# Antibody mutations against UPF0225 protein E2I14_16750

The target is UPF0225 protein E2I14_16750: MAKSNQALDCPCGTGKKFEQCCGVYLSGQELAPNALALMRSRYTAYVMEDQAYLQKTWHASTRPAVQLDQQESCKWLGLTIVAQQQDAQHGTVEFIAKYKVNGRAQRLHEKSNFVLEDGAWLYVDGVFPDQ

The starting antibody Fv, with heavy (HC) and light (LC) chains each numbered sequentially: VH: DVQLQESGPSLVKPSQTLSLTCSVTGDSISSGSWSWIRKFPGNRLEYMGFVSIGGGTIYNPSLKSRISITRDTSKNQYYLDLNSVTTEDTATYYCANKKLTYWGQGTLVTVSA VL: DIVLTQSPATLSVTPGNSVSLSCRASQSVGLFLHWYQQKSHESPRLLIKYFYIKMSGIPSRFSGSGSGTDFTLSINSVETEDFGMYFCQQSEDDPKTFGGGTKLEIK

This is the structural model for those sequences.
Amino acid sequence: MAKSNQALDCPCGTGKKFEQCCGVYLSGQELAPNALALMRSRYTAYVMEDQAYLQKTWHASTRPAVQLDQQESCKWLGLTIVAQQQDAQHGTVEFIAKYKVNGRAQRLHEKSNFVLEDGAWLYVDGVFPDQ
Amino acid sequence: DVQLQESGPSLVKPSQTLSLTCSVTGDSISSGSWSWIRKFPGNRLEYMGFVSIGGGTIYNPSLKSRISITRDTSKNQYYLDLNSVTTEDTATYYCANKKLTYWGQGTLVTVSA
Amino acid sequence: DIVLTQSPATLSVTPGNSVSLSCRASQSVGLFLHWYQQKSHESPRLLIKYFYIKMSGIPSRFSGSGSGTDFTLSINSVETEDFGMYFCQQSEDDPKTFGGGTKLEIK
Repeated sequence: MAKSNQALDCPCGTGKKFEQCCGVYLSGQELAPNALALMRSRYTAYVMEDQAYLQKTWHASTRPAVQLDQQESCKWLGLTIVAQQQDAQHGTVEFIAKYKVNGRAQRLHEKSNFVLEDGAWLYVDGVFPDQ
Repeated sequence: DVQLQESGPSLVKPSQTLSLTCSVTGDSISSGSWSWIRKFPGNRLEYMGFVSIGGGTIYNPSLKSRISITRDTSKNQYYLDLNSVTTEDTATYYCANKKLTYWGQGTLVTVSA
Repeated sequence: DIVLTQSPATLSVTPGNSVSLSCRASQSVGLFLHWYQQKSHESPRLLIKYFYIKMSGIPSRFSGSGSGTDFTLSINSVETEDFGMYFCQQSEDDPKTFGGGTKLEIK
């Protein structure tokens, strides 16, 4: 195998190249096939400040008001999947995302809920186990 | 659909302040971050800076303390002030969102005695 | 500041032929390289974001590739409407910077 160029690795942490991972979903080539793939793609969308993708993949019942840019810029440091479960129409993904704001490290620990509607997985809401 | 339009003087004298307005339609400016870009004669582009949703600013260090980007959400406008201009500030000035997906049509500002 | 070097400065081509435009970064910009087209008397138009993702409405003859430091915009079978300036732009680090541009002109 040729040497891996980590500069093109997907931000979501699968070890795959972006073009062959979340890029497939962010480009609109395919829909995320399950809740875990959707969650990873939404993390990558936060890294890339892709507000359109975040809005499109958010369930209408919980979707925030449209914003063209993120409220505050941060630097994402990585994603760890803690657990996930899925059946035909519902899924949960528990994850830890690390990020930096104003030079200070922060972490987000969330158990997120997803639903499949009209052939598309959508983020609904989440709970925060550490709170 | 978001649309942006620059307005302001086309001629400014050296040592004066260049002041431009960007009028935004199709969405509230409070929902985005907004930037100024300029294109010099010879086709060189420079990202000048932006004002974020929260009102904070980030400026290109090459402009140091000469630049100010402000906004008025009640008028749905944001502004560029560039102090102490010289002929080297002659350029076409564009307003755009932070990610440069929406652009104004641009306005040529000439700095000349 | 991250310097983006575009080459060639000018590219003369007969419509129907294919071309490649180069952008090299002074340090890795990872995925965060974008391509713009600017025709005479128009504003820049985002063609490709994140080195390879075409924006909606961009013809299939345009494509992008890259390695984190070396990026290519390809236009297969150039059409007359494609002539103009092409710029790369990086968003990895502040200040955001543009390349010097490549002028695509009729041969």

All structures and binding outcomes here are computed predictions, not measurements.

## HC Ser33Asp and LC Tyr52Pro

What do aspartate in CDR-H1 and proline in CDR-L2 do to the starting baseline? They bring a large predicted loss, with no reliable pose. LC Tyr52 originally lies against target Phe18 and Glu19 and hydrogen-bonds to Gly23's backbone, a role proline probably cannot fill. HC Ser33 grazes target Asp69, which an aspartate could repel.

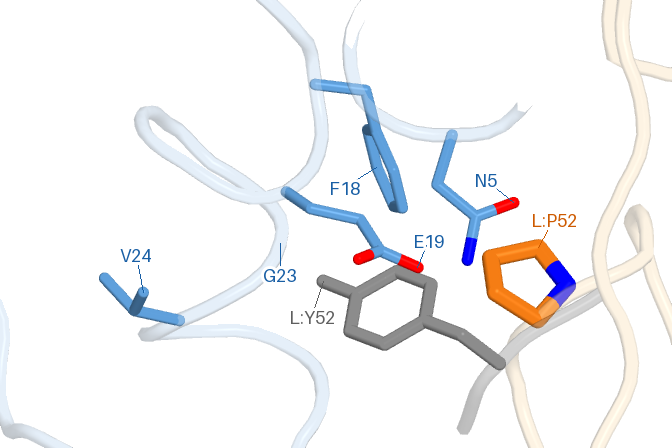
LC Tyr52Pro near target Phe18, Glu19 and Gly23, with the old side chain gray, the new one orange and target residues blue. Throughout, dashed lines are the polar contacts of just the one model drawn; some don't hold up in repeat predictions, and the text doesn't count them.

## HC Gly32His and LC Tyr50Leu

How does histidine in CDR-H1 fare alongside leucine in CDR-L2? The predicted loss is large, and the model cannot place the antibody confidently. LC Tyr50 rests on target Met48 and hydrogen-bonds to its backbone, whereas leucine has no hydroxyl to offer. HC Gly32 only brushes target Leu68 and Asp69, and histidine's share of the loss is unknown.

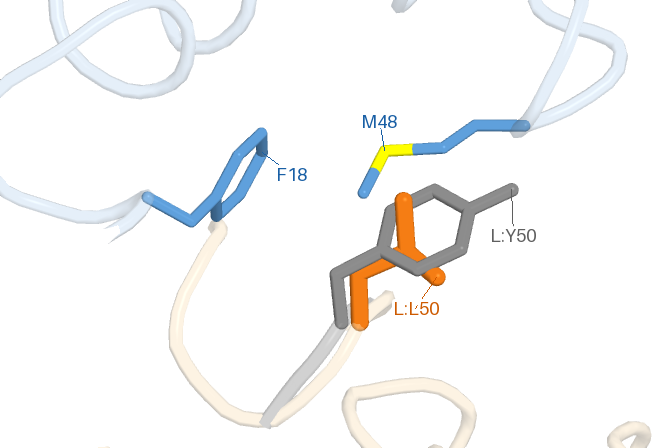
LC Tyr50Leu overlaid on the earlier pose, with target Phe18 and Met48.

## LC Leu31Met and LC Phe51Leu

What follows from exchanging hydrophobic residues in CDR-L1 and CDR-L2? A large predicted loss results, leaving no dependable pose. LC Leu31 sits against target Leu8, Pro11, Phe18 and Met48, while LC Phe51 meets target Leu8 and Glu19. Both replacements remain nonpolar, suggesting that shape matters at one or both positions.

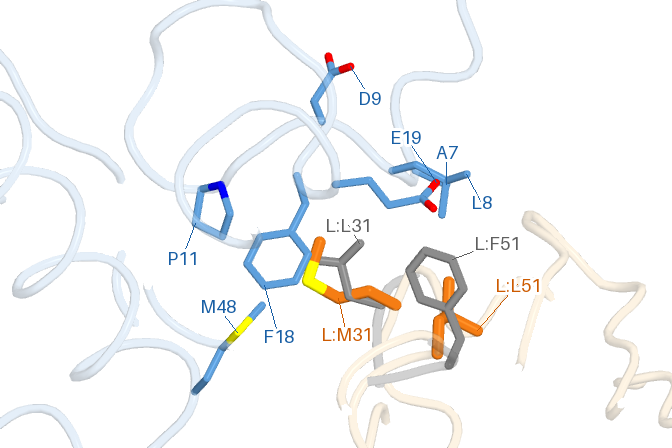
LC Leu31Met and Phe51Leu overlaid on the earlier pose, with target Leu8, Pro11, Phe18, Glu19 and Met48.

## HC Ser52Phe

What does an aromatic ring do here in CDR-H2? It yields a predicted gain and becomes the baseline. Serine makes no consistent contact, but phenylalanine lies along the target loop at Gln71, Glu72 and Ser73, probably burying more surface. HC Ser31 also gains a backbone hydrogen bond with target Asp69, and HC Ile53 reaches target Leu68.

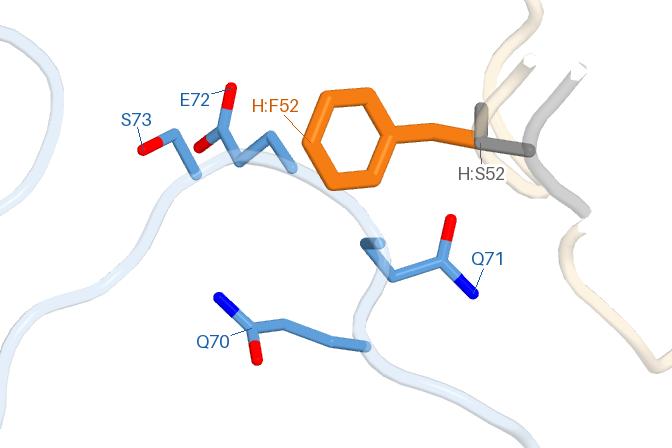
HC Ser52Phe beside target Gln70 to Ser73.

## HC Phe52Trp

How does a larger ring compare? The result is a predicted loss, so phenylalanine stays. Tryptophan keeps only the contact with target Glu72, and neighboring HC Ile53 loses target Asp69. The bulkier ring may fit this loop less closely.

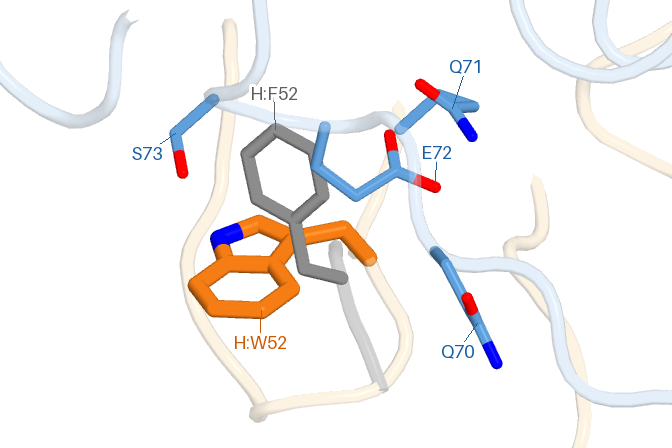
HC Phe52Trp beside target Gln70 to Ser73.

## HC Phe52Leu and LC Ser28Asn

What about leucine at that position, with asparagine in CDR-L1? This trial gives a predicted loss. Leucine meets target Gln71, Glu72 and Ser73 as phenylalanine does, and LC residue 28 skims target Ala7 either way. The contacts do not explain the outcome.

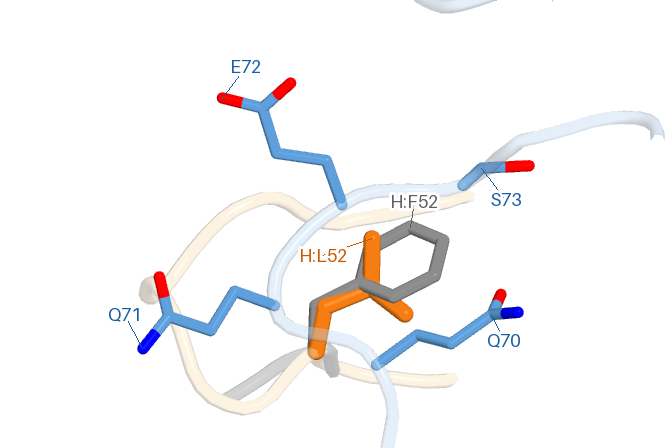
HC Phe52Leu beside target Gln70 to Ser73.

## HC Ser33Asn and HC Gly54Ser

How do these polar residues in CDR-H1 and CDR-H2 fare? Together they earn a predicted gain and join the baseline. HC Asn33 keeps serine's main-chain hydrogen bond to target Asp69, settles against that residue and bonds to Gln70's backbone. Where glycine hardly reaches target Gln71, HC Ser54 bonds to its backbone through both main chain and side chain. Neutral polar groups seem suited to this loop's exposed backbone.

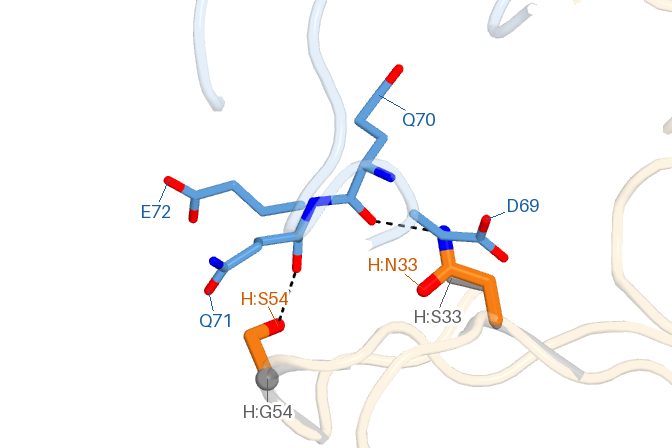
HC Ser33Asn and Gly54Ser with target Asp69 to Glu72.

## HC Asn33Glu and HC Ile53Thr

What happens with glutamate in CDR-H1 and threonine in CDR-H2? There is a large predicted loss. HC Glu33 gives up asparagine's bonds and approaches target Glu49, probably a repulsive pairing. HC Thr53 trades isoleucine's contacts with target Leu68, Asp69 and Gln71 for packing and a hydrogen bond at Gln70. HC Ser31 and Ser54 also lose their backbone pairing with the loop.

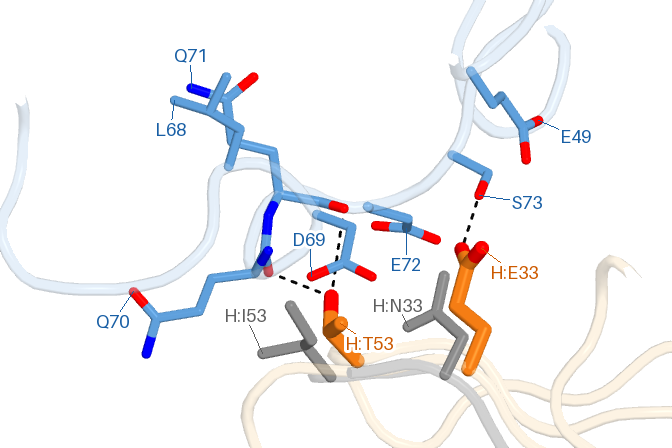
HC Asn33Glu and Ile53Thr with target Glu49 and Leu68 to Ser73.

## HC Ser54Gly and LC Phe32Leu

What if glycine returns to CDR-H2 while leucine enters CDR-L1? The pair shows a predicted loss. Glycine forfeits the hydrogen bonds to target Gln71, and HC Lys99 loses its bond to target Glu49's backbone. LC Leu32 presses on target Met48, which phenylalanine only grazes, and LC Tyr50 and Ile53 add contacts, but these apparently do not compensate.

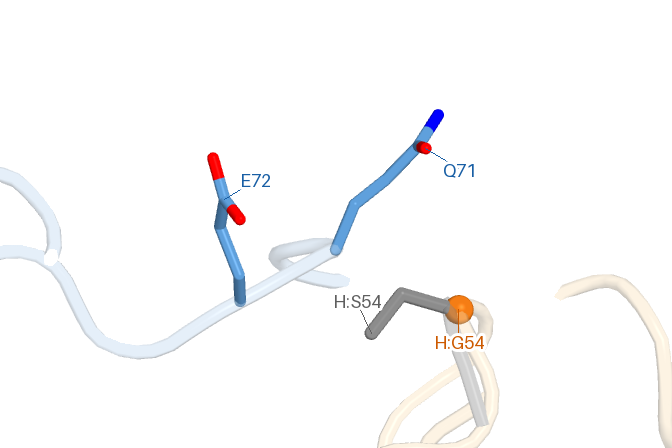
HC Ser54Gly near target Gln71 and Glu72.

## HC Ser31Thr

What does an extra methyl group do in CDR-H1? The prediction is essentially unchanged, and the baseline keeps serine. Threonine preserves the backbone hydrogen bond with target Asp69 and adds contact with Val66 and Leu68. That bond needs no particular side chain, which may explain the tolerance.

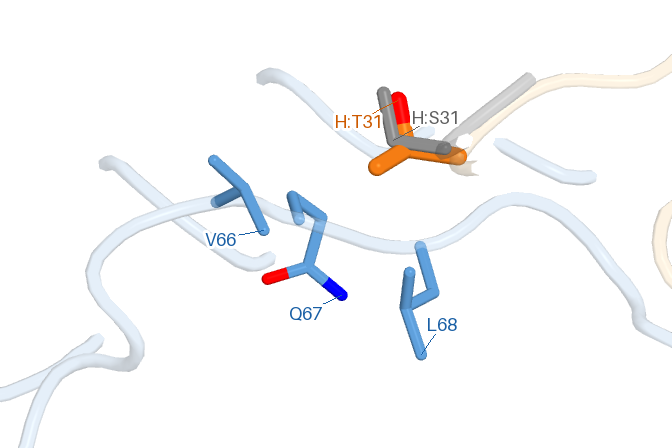
HC Ser31Thr beside target Val66, Gln67 and Leu68.

## HC Ser54Lys and HC Lys99Ser

What comes of adding lysine to CDR-H2 and removing one from CDR-H3? A large predicted loss follows. HC Lys99 lies against target Glu49 and hydrogen-bonds to its backbone and to Gln51; serine, probably too short, makes no lasting contact. HC Lys54 keeps the backbone pairing with target Gln71 but replaces serine's side-chain bond with packing. Either mutation could contribute.

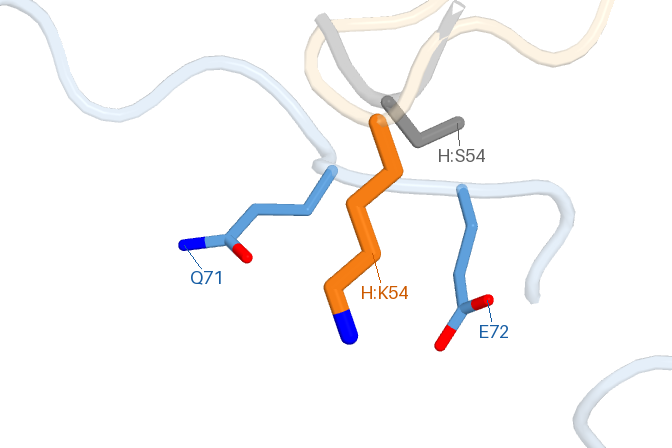
HC Ser54Lys near target Gln71 and Glu72.

## HC Gly32Arg and LC Leu31Ile

How does arginine in CDR-H1 combine with isoleucine in CDR-L1? The combination produces a predicted gain and is carried forward as the baseline. Glycine scarcely meets target Asp69, whereas arginine lies against it, forms a salt bridge with it and hydrogen-bonds to Gln67's backbone. LC Ile31 retains target Leu8, Pro11 and Phe18 but loses Met48, while LC Phe32 gains target Val47. Charge pairing plausibly helps, though neither mutation is tested alone.

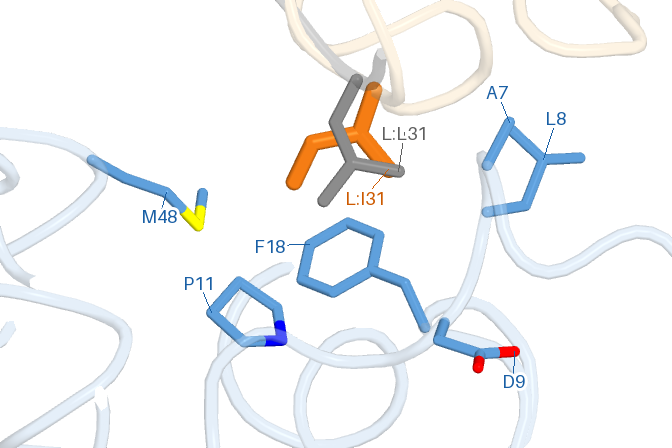
LC Leu31Ile with target Leu8, Pro11, Phe18 and Met48.

## HC Ile53His and LC Phe32Met

What is the effect of histidine in CDR-H2 with methionine in CDR-L1? It is a predicted loss. Histidine keeps isoleucine's contacts with target Leu68, Asp69 and Gln71 and adds a bond to Asp69's backbone, but methionine loosens the contact with target Val47. HC Ser54 loses its backbone pairing with target Gln71, and HC Lys99 its bond to target Gln51, perhaps outweighing the addition.

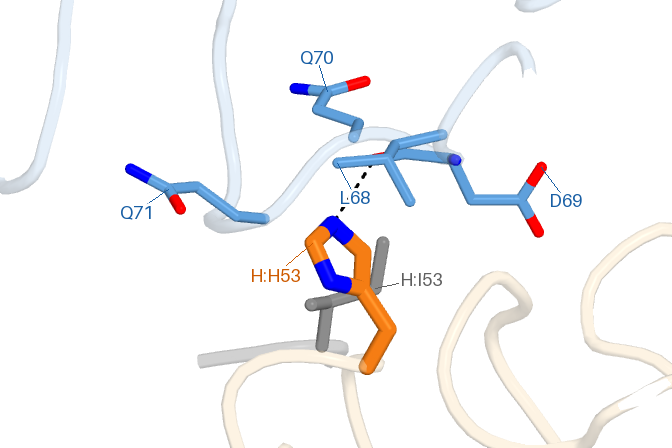
HC Ile53His with target Leu68 to Gln71.

## LC Ile53Val

What does trimming a carbon from this CDR-L2 residue do? It causes a predicted loss. Valine still touches target Ser27 but no longer reaches Phe18, suggesting that isoleucine's length matters. Across the interface, the same HC Ser54 and Lys99 bonds disappear as in the previous trial.

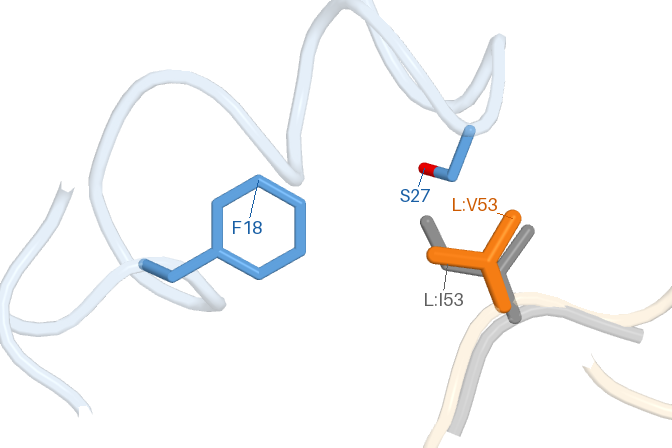
LC Ile53Val with target Phe18 and Ser27.

## LC Gly30Asp and LC Ile53Pro

How do aspartate in CDR-L1 and proline in CDR-L2 fare? With both comes a large predicted loss and no trustworthy pose. Proline may distort the loop and give up isoleucine's contacts with target Phe18 and Ser27. LC Gly30 skirts target Ala7 and Leu8, nonpolar neighbors that may suit a charge poorly.

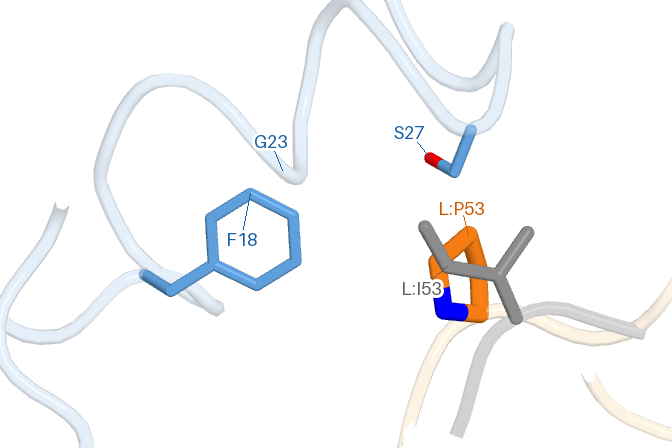
LC Ile53Pro overlaid on the earlier pose, with target Phe18, Gly23 and Ser27.

## What this target wants

The best design carries HC Gly32Arg, Ser33Asn, Ser52Phe and Gly54Ser with LC Leu31Ile, a large predicted gain over the start.

Its sequence is: VH: DVQLQESGPSLVKPSQTLSLTCSVTGDSISSRNWSWIRKFPGNRLEYMGFVFISGGTIYNPSLKSRISITRDTSKNQYYLDLNSVTTEDTATYYCANKKLTYWGQGTLVTVSA VL: DIVLTQSPATLSVTPGNSVSLSCRASQSVGIFLHWYQQKSHESPRLLIKYFYIKMSGIPSRFSGSGSGTDFTLSINSVETEDFGMYFCQQSEDDPKTFGGGTKLEIK

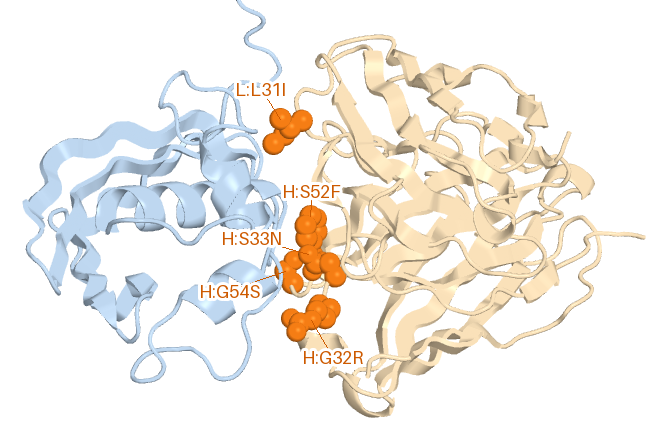
The final complex, with the target pale blue, the antibody pale orange and mutated side chains as orange spheres.

Along the target loop from Gln67 to Ser73, the predictions favor a positive arginine at HC 32, neutral hydrogen bonders at HC 33 and 54, phenylalanine at HC 52 and isoleucine at HC 53. HC 31 accepts serine or threonine.

Around target Leu8, Pro11, Phe18, Val47 and Met48, they favor branched hydrophobic residues at LC 31 and 53 and aromatic rings at LC 32, 50, 51 and 52. The modelled interface also pairs HC Lys98 and Lys99 with target Glu49, LC Lys49 with target Asp50, and LC Glu92 with target Lys75.

The predictions argue against tryptophan at HC 52 and valine at LC 53. Less certainly, since these mutations come in pairs, they discourage acids at HC 33, prolines in CDR-L2, shortening HC Lys99 and replacing the LC aromatic rings.